Designing a minibinder against SdhE

The target is the FAD assembly factor SdhE from Pseudomonadota.

Target sequence: MQPELQMTDELETRRRRASYRAHHRGTKEMDVLVGRYADDRLPGYSGDEIARFERFLTIPDPALQQWIFSGEGFAGIEFEDLVNDIRAFHGLGATAS

Starting binder: SEREEILAAMERYLRDLRAFVRIFADVAEEMERDPDADPAEYRAMRQLYEHYRRQYREARRGIRAFLQ

Backbone model:
């Protein structure tokens, strides 16, 4: 068994697990907002990016909902850039043309 | 001013509600074209679309009442 192939399997297992967790939130709104963002981004994530996203997914849904859905309370947090990217991905907070 | 800040927050909320309407409309439309789509998930997305459409209209009326 080659170490590189085993690490690739572990990475894909983590990516699949992160995708599952992103799609199974506490509300259907959050399932869509987080899950669809994850569908778009996870295939391109490095191992470090997956690990960071996994930590983000451990944040309780009430906080994630306030940040992503309501767009409030996330200035200066560790995940500010990620929340902004998720919101931008969905066109939230952007001026429509 | 405090009134201008309140209005800006209300307008941002209205913009986000409009985006939610679009998001769930788009998801429902994708499911209509997908022969493998789960009918229960389609109904759930339709219900979210209708919910946010109602919320959007109600928020718009609230902004108009605020402006008098």
């Amino acid at each position: 068994m080659q170490p590189e192939l085993q690490m690739t399997d572990e990475l894909e297992t983590r990516r699949r697990r992160a995708s599952y967790r992103a799609h199974h939130r506490g509300t259907k709104e959050m399932d869509v907002l987080v899950g669809r963002y994850a569908d778009d981004r996870l295939p391109g994530y490095s191992g470090d990016e997956i690990a960071r996203f996994e930590r983000f997914l451990t944040i309780p849904d009430p906080a994630l909902q306030q940040w992503i859905f309501s767009g409030e309370g996330f200035a200066g947090i560790e995940f500010e850039d990620l929340v902004n990217d998720i919101r931008a991905f969905h066109g939230l907070g952007a001026t429509a043309s | 001013s405090e009134r201008e800040e309140i209005l800006a927050a209300m307008e941002r909320y209205l913009r986000d509600l409009r985006a939610f309407v679009r998001i769930f409309a788009d998801v429902a439309e994708e499911m209509e074209r997908d022969p493998d789509a789960d009918p229960a998930e389609y109904r759930a997305m339709r219900q979210l679309y209708e919910h946010y459409r109602r919320q959007y209209r109600e928020a718009r009326r609230g902004i108009r009442a605020f402006l008098q």

Every structure and outcome here is a computational prediction, and none has been confirmed by experiment.

What happens with F20→L, given that the binder's F20 rests against the target's L33, F69 and L92? The mutant scores below the starting design, and no reliable binding pose emerges. In these surroundings, the smaller leucine may fill the hydrophobic patch less well.

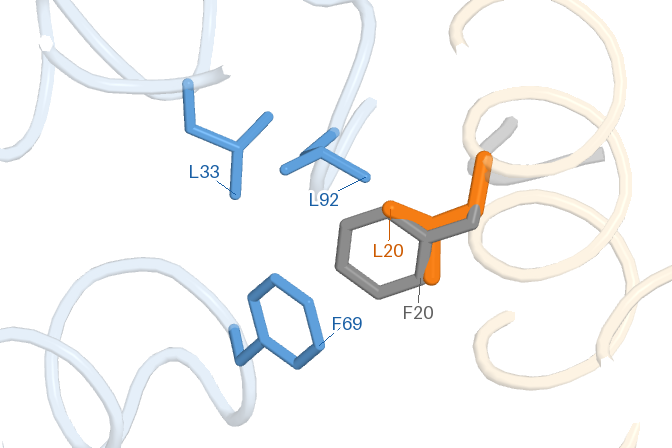
F20→L near the target's L33, F69 and L92, with the old side chain gray, the new one orange and target residues blue. Only one of the repeated predictions is pictured each time, with dashes for its possible hydrogen bonds; the text follows the consensus of the predictions, so the two can differ.

How about R12→D/F20→M/I23→Y, where R12 has no steady partner, F20 covers that same patch and I23 touches the target's H90? This is a much poorer predicted binder, with an uncertain pose. Tyrosine may be too bulky beside H90, but the substitutions cannot be judged separately.

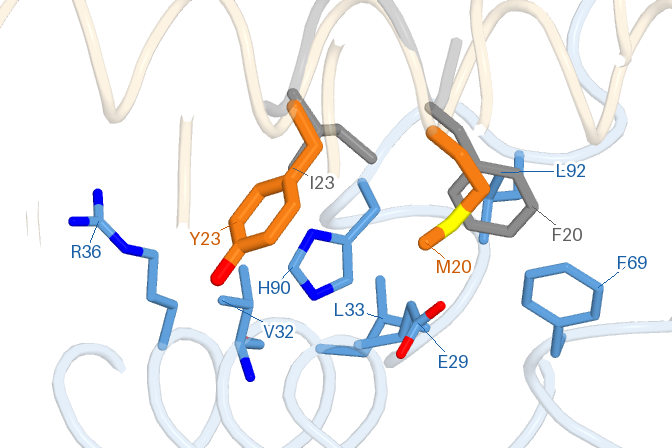
I23→Y and F20→M overlaid on the earlier pose, near the target's L33, F69, H90 and L92.

The binder's D16 forms a salt bridge with the target's R87, touches L92 and hydrogen-bonds to the G93 backbone, while M45 and L48 together cover the target's K28, E29 and V32. What does D16→Y/M45→R/L48→Y do? It is expected to hurt greatly, leaving no dependable pose. Losing the salt bridge and placing a positive charge near K28 could both contribute.

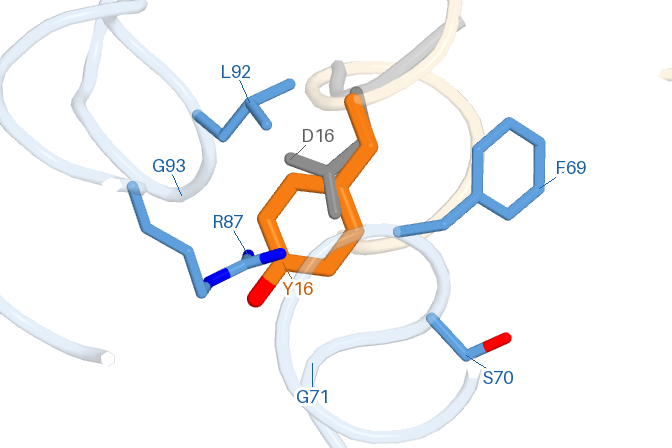
D16→Y overlaid on the earlier pose, near the target's F69, R87, L92 and G93.

What of A44→I, which enlarges an alanine lying against the target's K28? The mutant scores far below the starting design and cannot be placed with confidence. There may be too little room for a branched side chain.

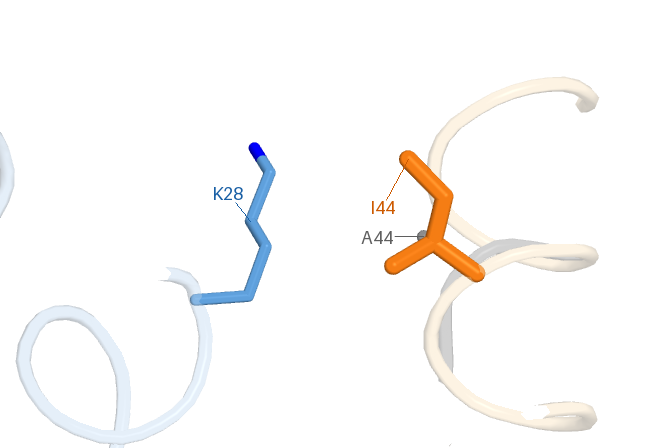
A44→I beside the target's K28.

The binder's Y52 hydrogen-bonds to the target's E29 and leans on E29 and F69. What if it changes along with the residues facing the hydrophobic patch and H90, in F20→L/I23→V/Y52→W? This is expected to enhance affinity greatly, and the mutant becomes the best design so far. All three positions keep their partners. The binder's R15 gains a hydrogen bond to the target's A94 backbone, while R22 and A44 lose their contacts with the target's H90 and K28. Tryptophan's broader ring may complement the smaller leucine, which hurt alone, though no single substitution can take the credit.

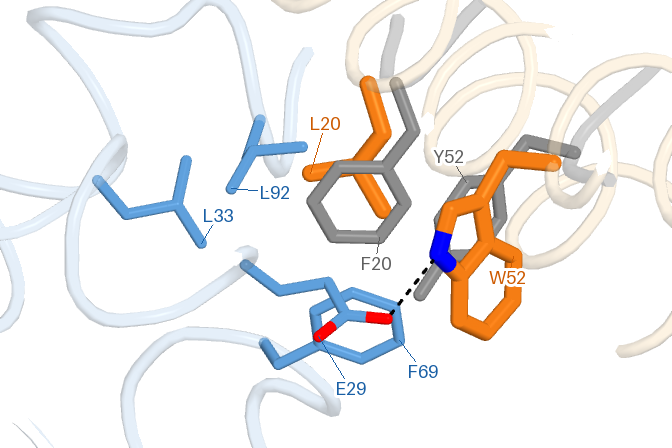
F20→L and Y52→W with the target's E29, L33, F69 and L92.

With those substitutions carried forward, A44 has no steady target contact, so how does A44→I fare now? It is again a far poorer predicted binder, without a trustworthy pose. Even a position that makes no steady contact may need to stay small.

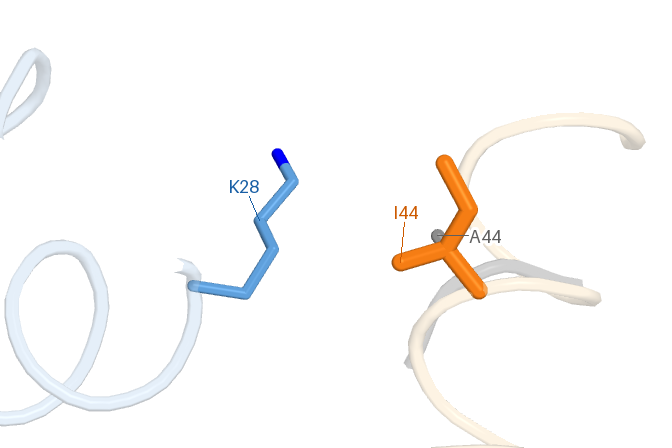
A44→I in the updated binder, near the target's K28.

What does W52→I do at the tryptophan that meets the target's E29 and F69? A large drop in affinity is expected. Isoleucine still touches F69 but loses E29, although the binder's V27 now reaches the target's V32. Hydrophobic character alone seems insufficient here, without the ring and its hydrogen-bond donor.

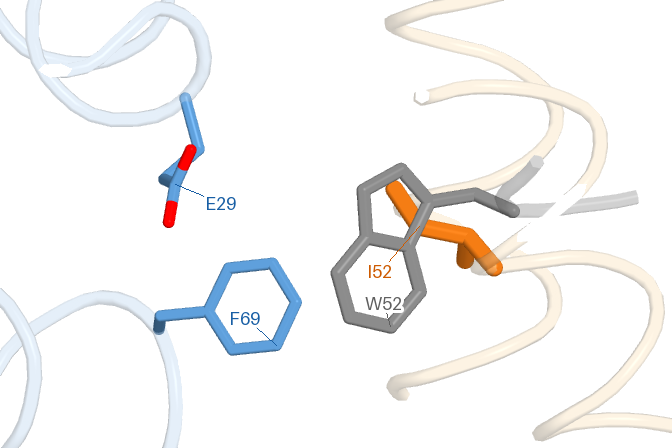
W52→I with the target's E29 and F69.

The binder's L48 lies along the target's K28 and E29. How does L48→F compare? It scores far below the best design so far. Phenylalanine keeps both contacts and V27 gains the target's V32, but W52 loses the target's E29, and the binder's E41 loses a salt bridge to K28. The larger ring probably disturbs its neighbours.

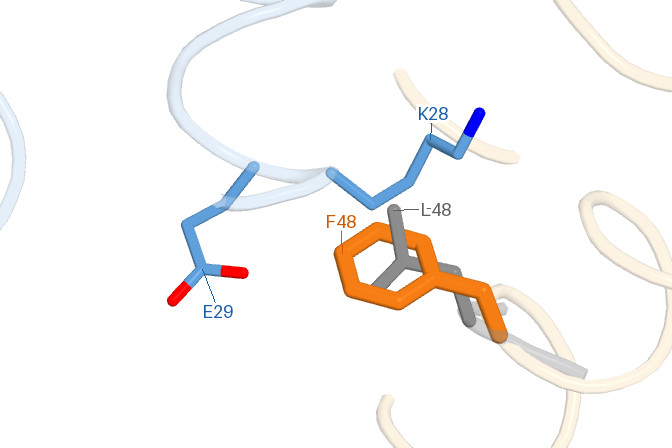
L48→F with the target's K28 and E29.

What follows from D16→M, at the aspartate that engages the target's R87, L92 and G93? The substitution is expected to hurt badly. Methionine trades those partners for the target's F69, while the binder's A19 picks up L92 and R15 loses its backbone hydrogen bond. New nonpolar contact apparently cannot replace the charge pairing and hydrogen bonding of a carboxylate.

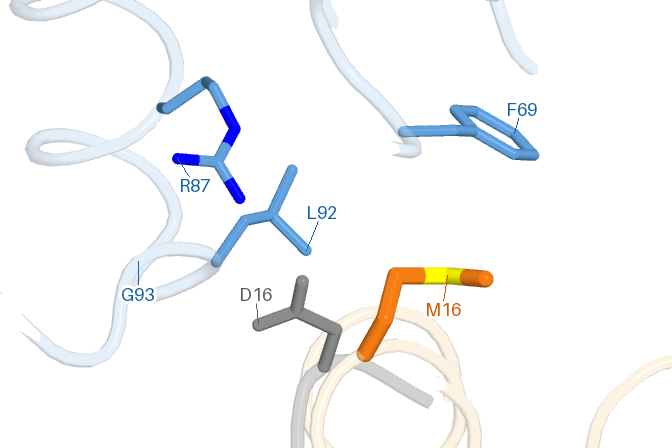
D16→M with the target's F69, R87, L92 and G93.

The binder's R15 hydrogen-bonds to the target's A94 backbone and touches T95 and A96. What is the effect of R15→A? Predicted binding is essentially unchanged, and R15 stays. Alanine only grazes A94, suggesting that contacts with this terminal loop add little.

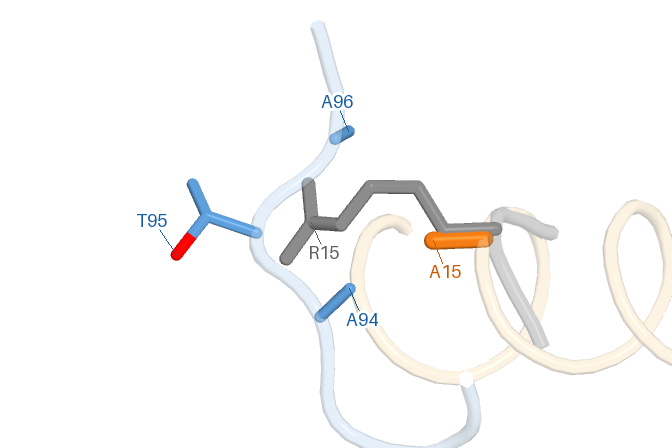
R15→A with the target's A94, T95 and A96.

And E41→V, at the glutamate paired with the target's K28? This is expected to reduce affinity sharply, and no convincing pose is found. Valine cannot form a salt bridge, so the missing charge is a plausible cause.

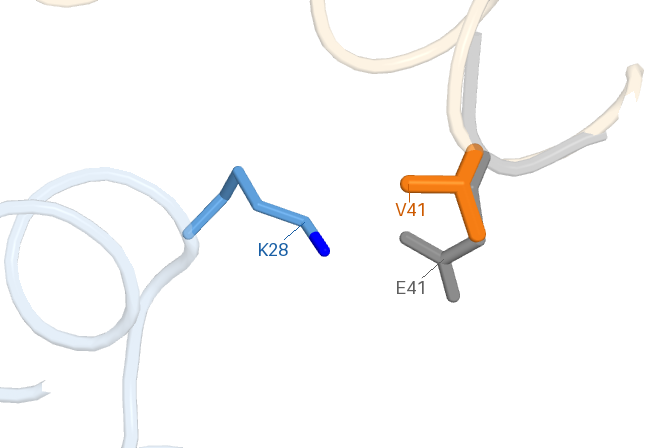
E41→V overlaid on the earlier pose, beside the target's K28.

On the binder, D16, V23 and V27 meet the target's R87, H90 and R36, respectively. Where does D16→I/V23→N/V27→N land? It scores far below the best design so far, with its placement unresolved. Removing a charge while making two nonpolar contacts polar may mismatch all three sites.

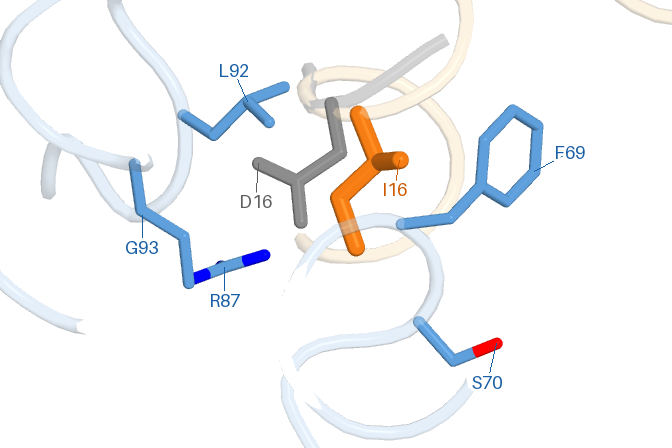
D16→I overlaid on the earlier pose, near the target's F69, R87, L92 and G93.

What about R12→A, at a residue with no steady target contact? It is expected to help, and this mutant becomes the best design so far. A12 has no steady partner either, though the binder's A19 now touches the target's G91. The contacts do not clearly explain the gain, which may be indirect.

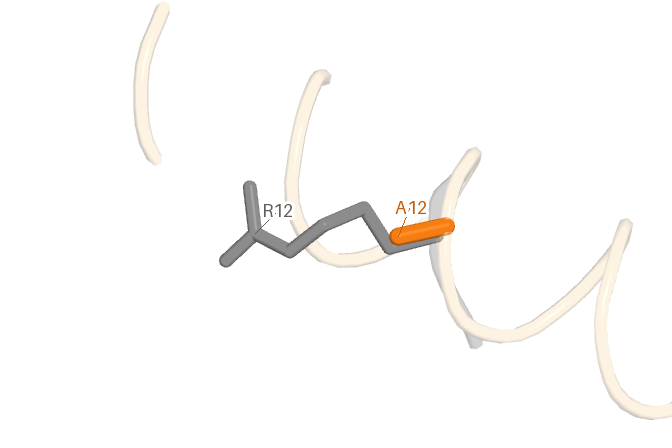
R12→A, with no target residue close enough to draw.

With A12 in place, how does W52→L fare at the position facing the target's E29 and F69? The mutant is a much poorer predicted binder. Leucine loses E29 and only brushes F69. The binder's R15 also loses its loop contacts, and added packing by F24, V27 and M45 does not compensate. As with isoleucine, the missing ring and donor probably matter.

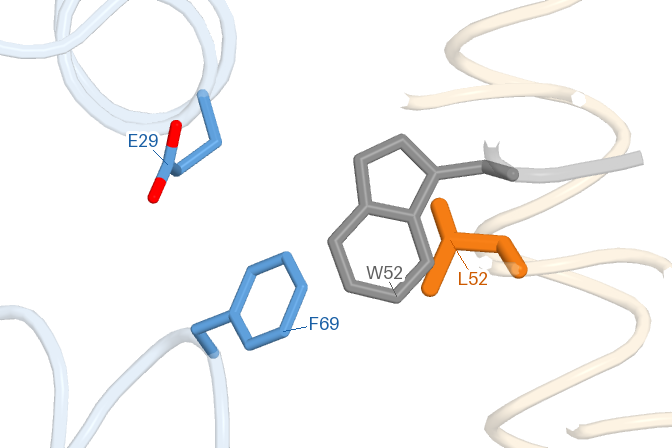
W52→L with the target's E29 and F69.

The binder's V23 touches the target's H90, F24 touches its E29 and V32, and L48 its K28 and E29. What comes of V23→K/F24→L/L48→W? The combination is expected to hurt severely and gives no reliable pose. Crowding at position 48 would fit the phenylalanine result, but either other substitution could contribute.

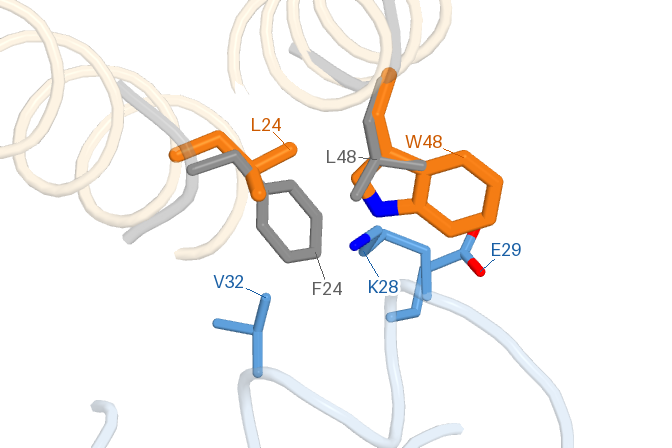
L48→W and F24→L overlaid on the earlier pose, near the target's K28, E29 and V32.

How does L20→M/L48→Q/W52→R perform, when L20 covers the hydrophobic patch and L48 and W52 both contact the target's E29? It scores far below the best design so far, and its pose is uncertain. Arginine could in principle pair with E29, but the more polar side chains may give up too much packing.

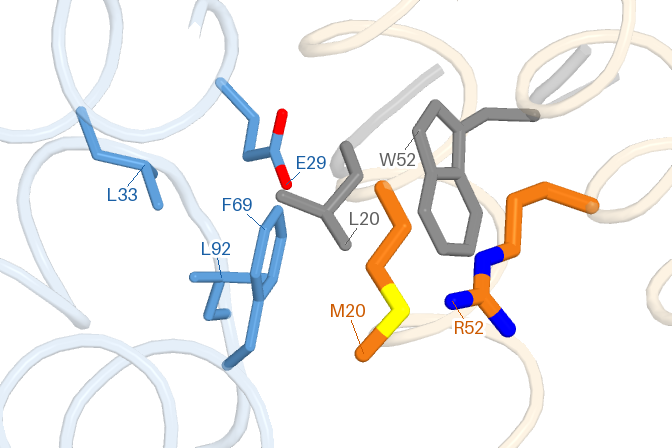
L20→M and W52→R with the target's E29, L33, F69 and L92.

What happens with A19→S/L20→F/W52→Y, which alters the alanine touching the target's G91 and restores the starting residues at the hydrophobic patch and E29? Affinity is expected to fall steeply, and no clear pose emerges. Undoing part of the earlier triple substitution may be responsible, as may serine's polarity and weaker preference for helices.

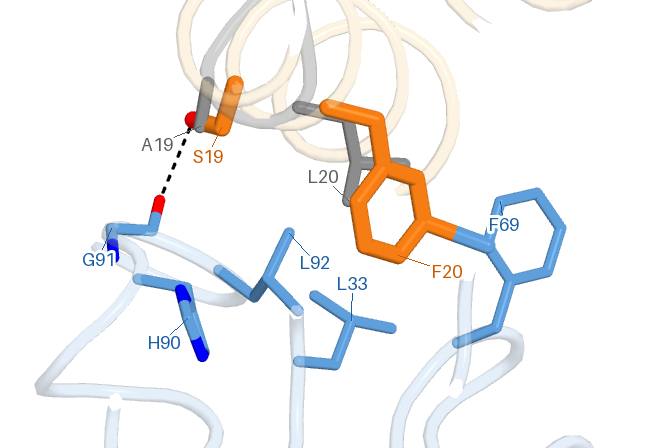
L20→F and A19→S with the target's L33, F69, H90, G91 and L92.

The best design overall carries R12→A/F20→L/I23→V/Y52→W. It is a far better predicted binder than the start, with a confidently modelled interface.

Final binder: SEREEILAAMEAYLRDLRALVRVFADVAEEMERDPDADPAEYRAMRQLYEHWRRQYREARRGIRAFLQ

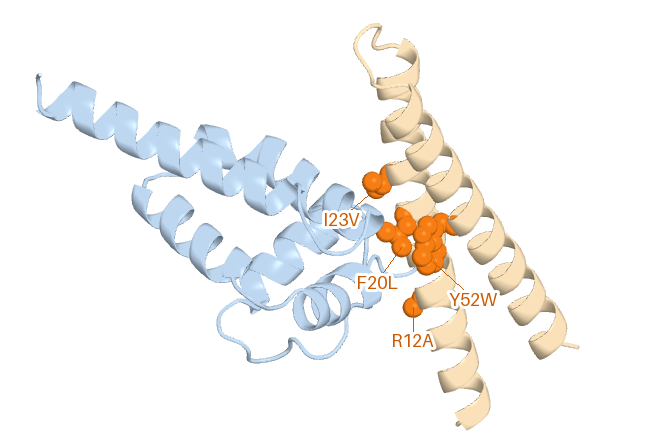
The final complex, with the target pale blue, the binder pale orange and side chains that differ from the start as orange spheres.

What, then, does SdhE want from a binder? The predictions favor aspartate at binder position 16, to meet the target's R87 and G93 backbone, and tryptophan at 52, to hydrogen-bond to its E29 while covering F69. Alongside that tryptophan, they favor leucine at 20 against the target's L33, F69 and L92, and valine at 23 against H90. Leucine at 48 and glutamate at 41 suit the region around the target's K28, although the E41 salt bridge is not a steady feature of the final model. The binder's F24, V27 and M45 add nonpolar packing and E30 pairs with the target's R36, but none of these was tested alone.

At the margins, alanine is preferred to arginine at 12, and either serves at 15. The predictions argue against nonpolar replacements for the acids at 16 and 41, aliphatic residues at 52, and extra bulk at 44 or 48.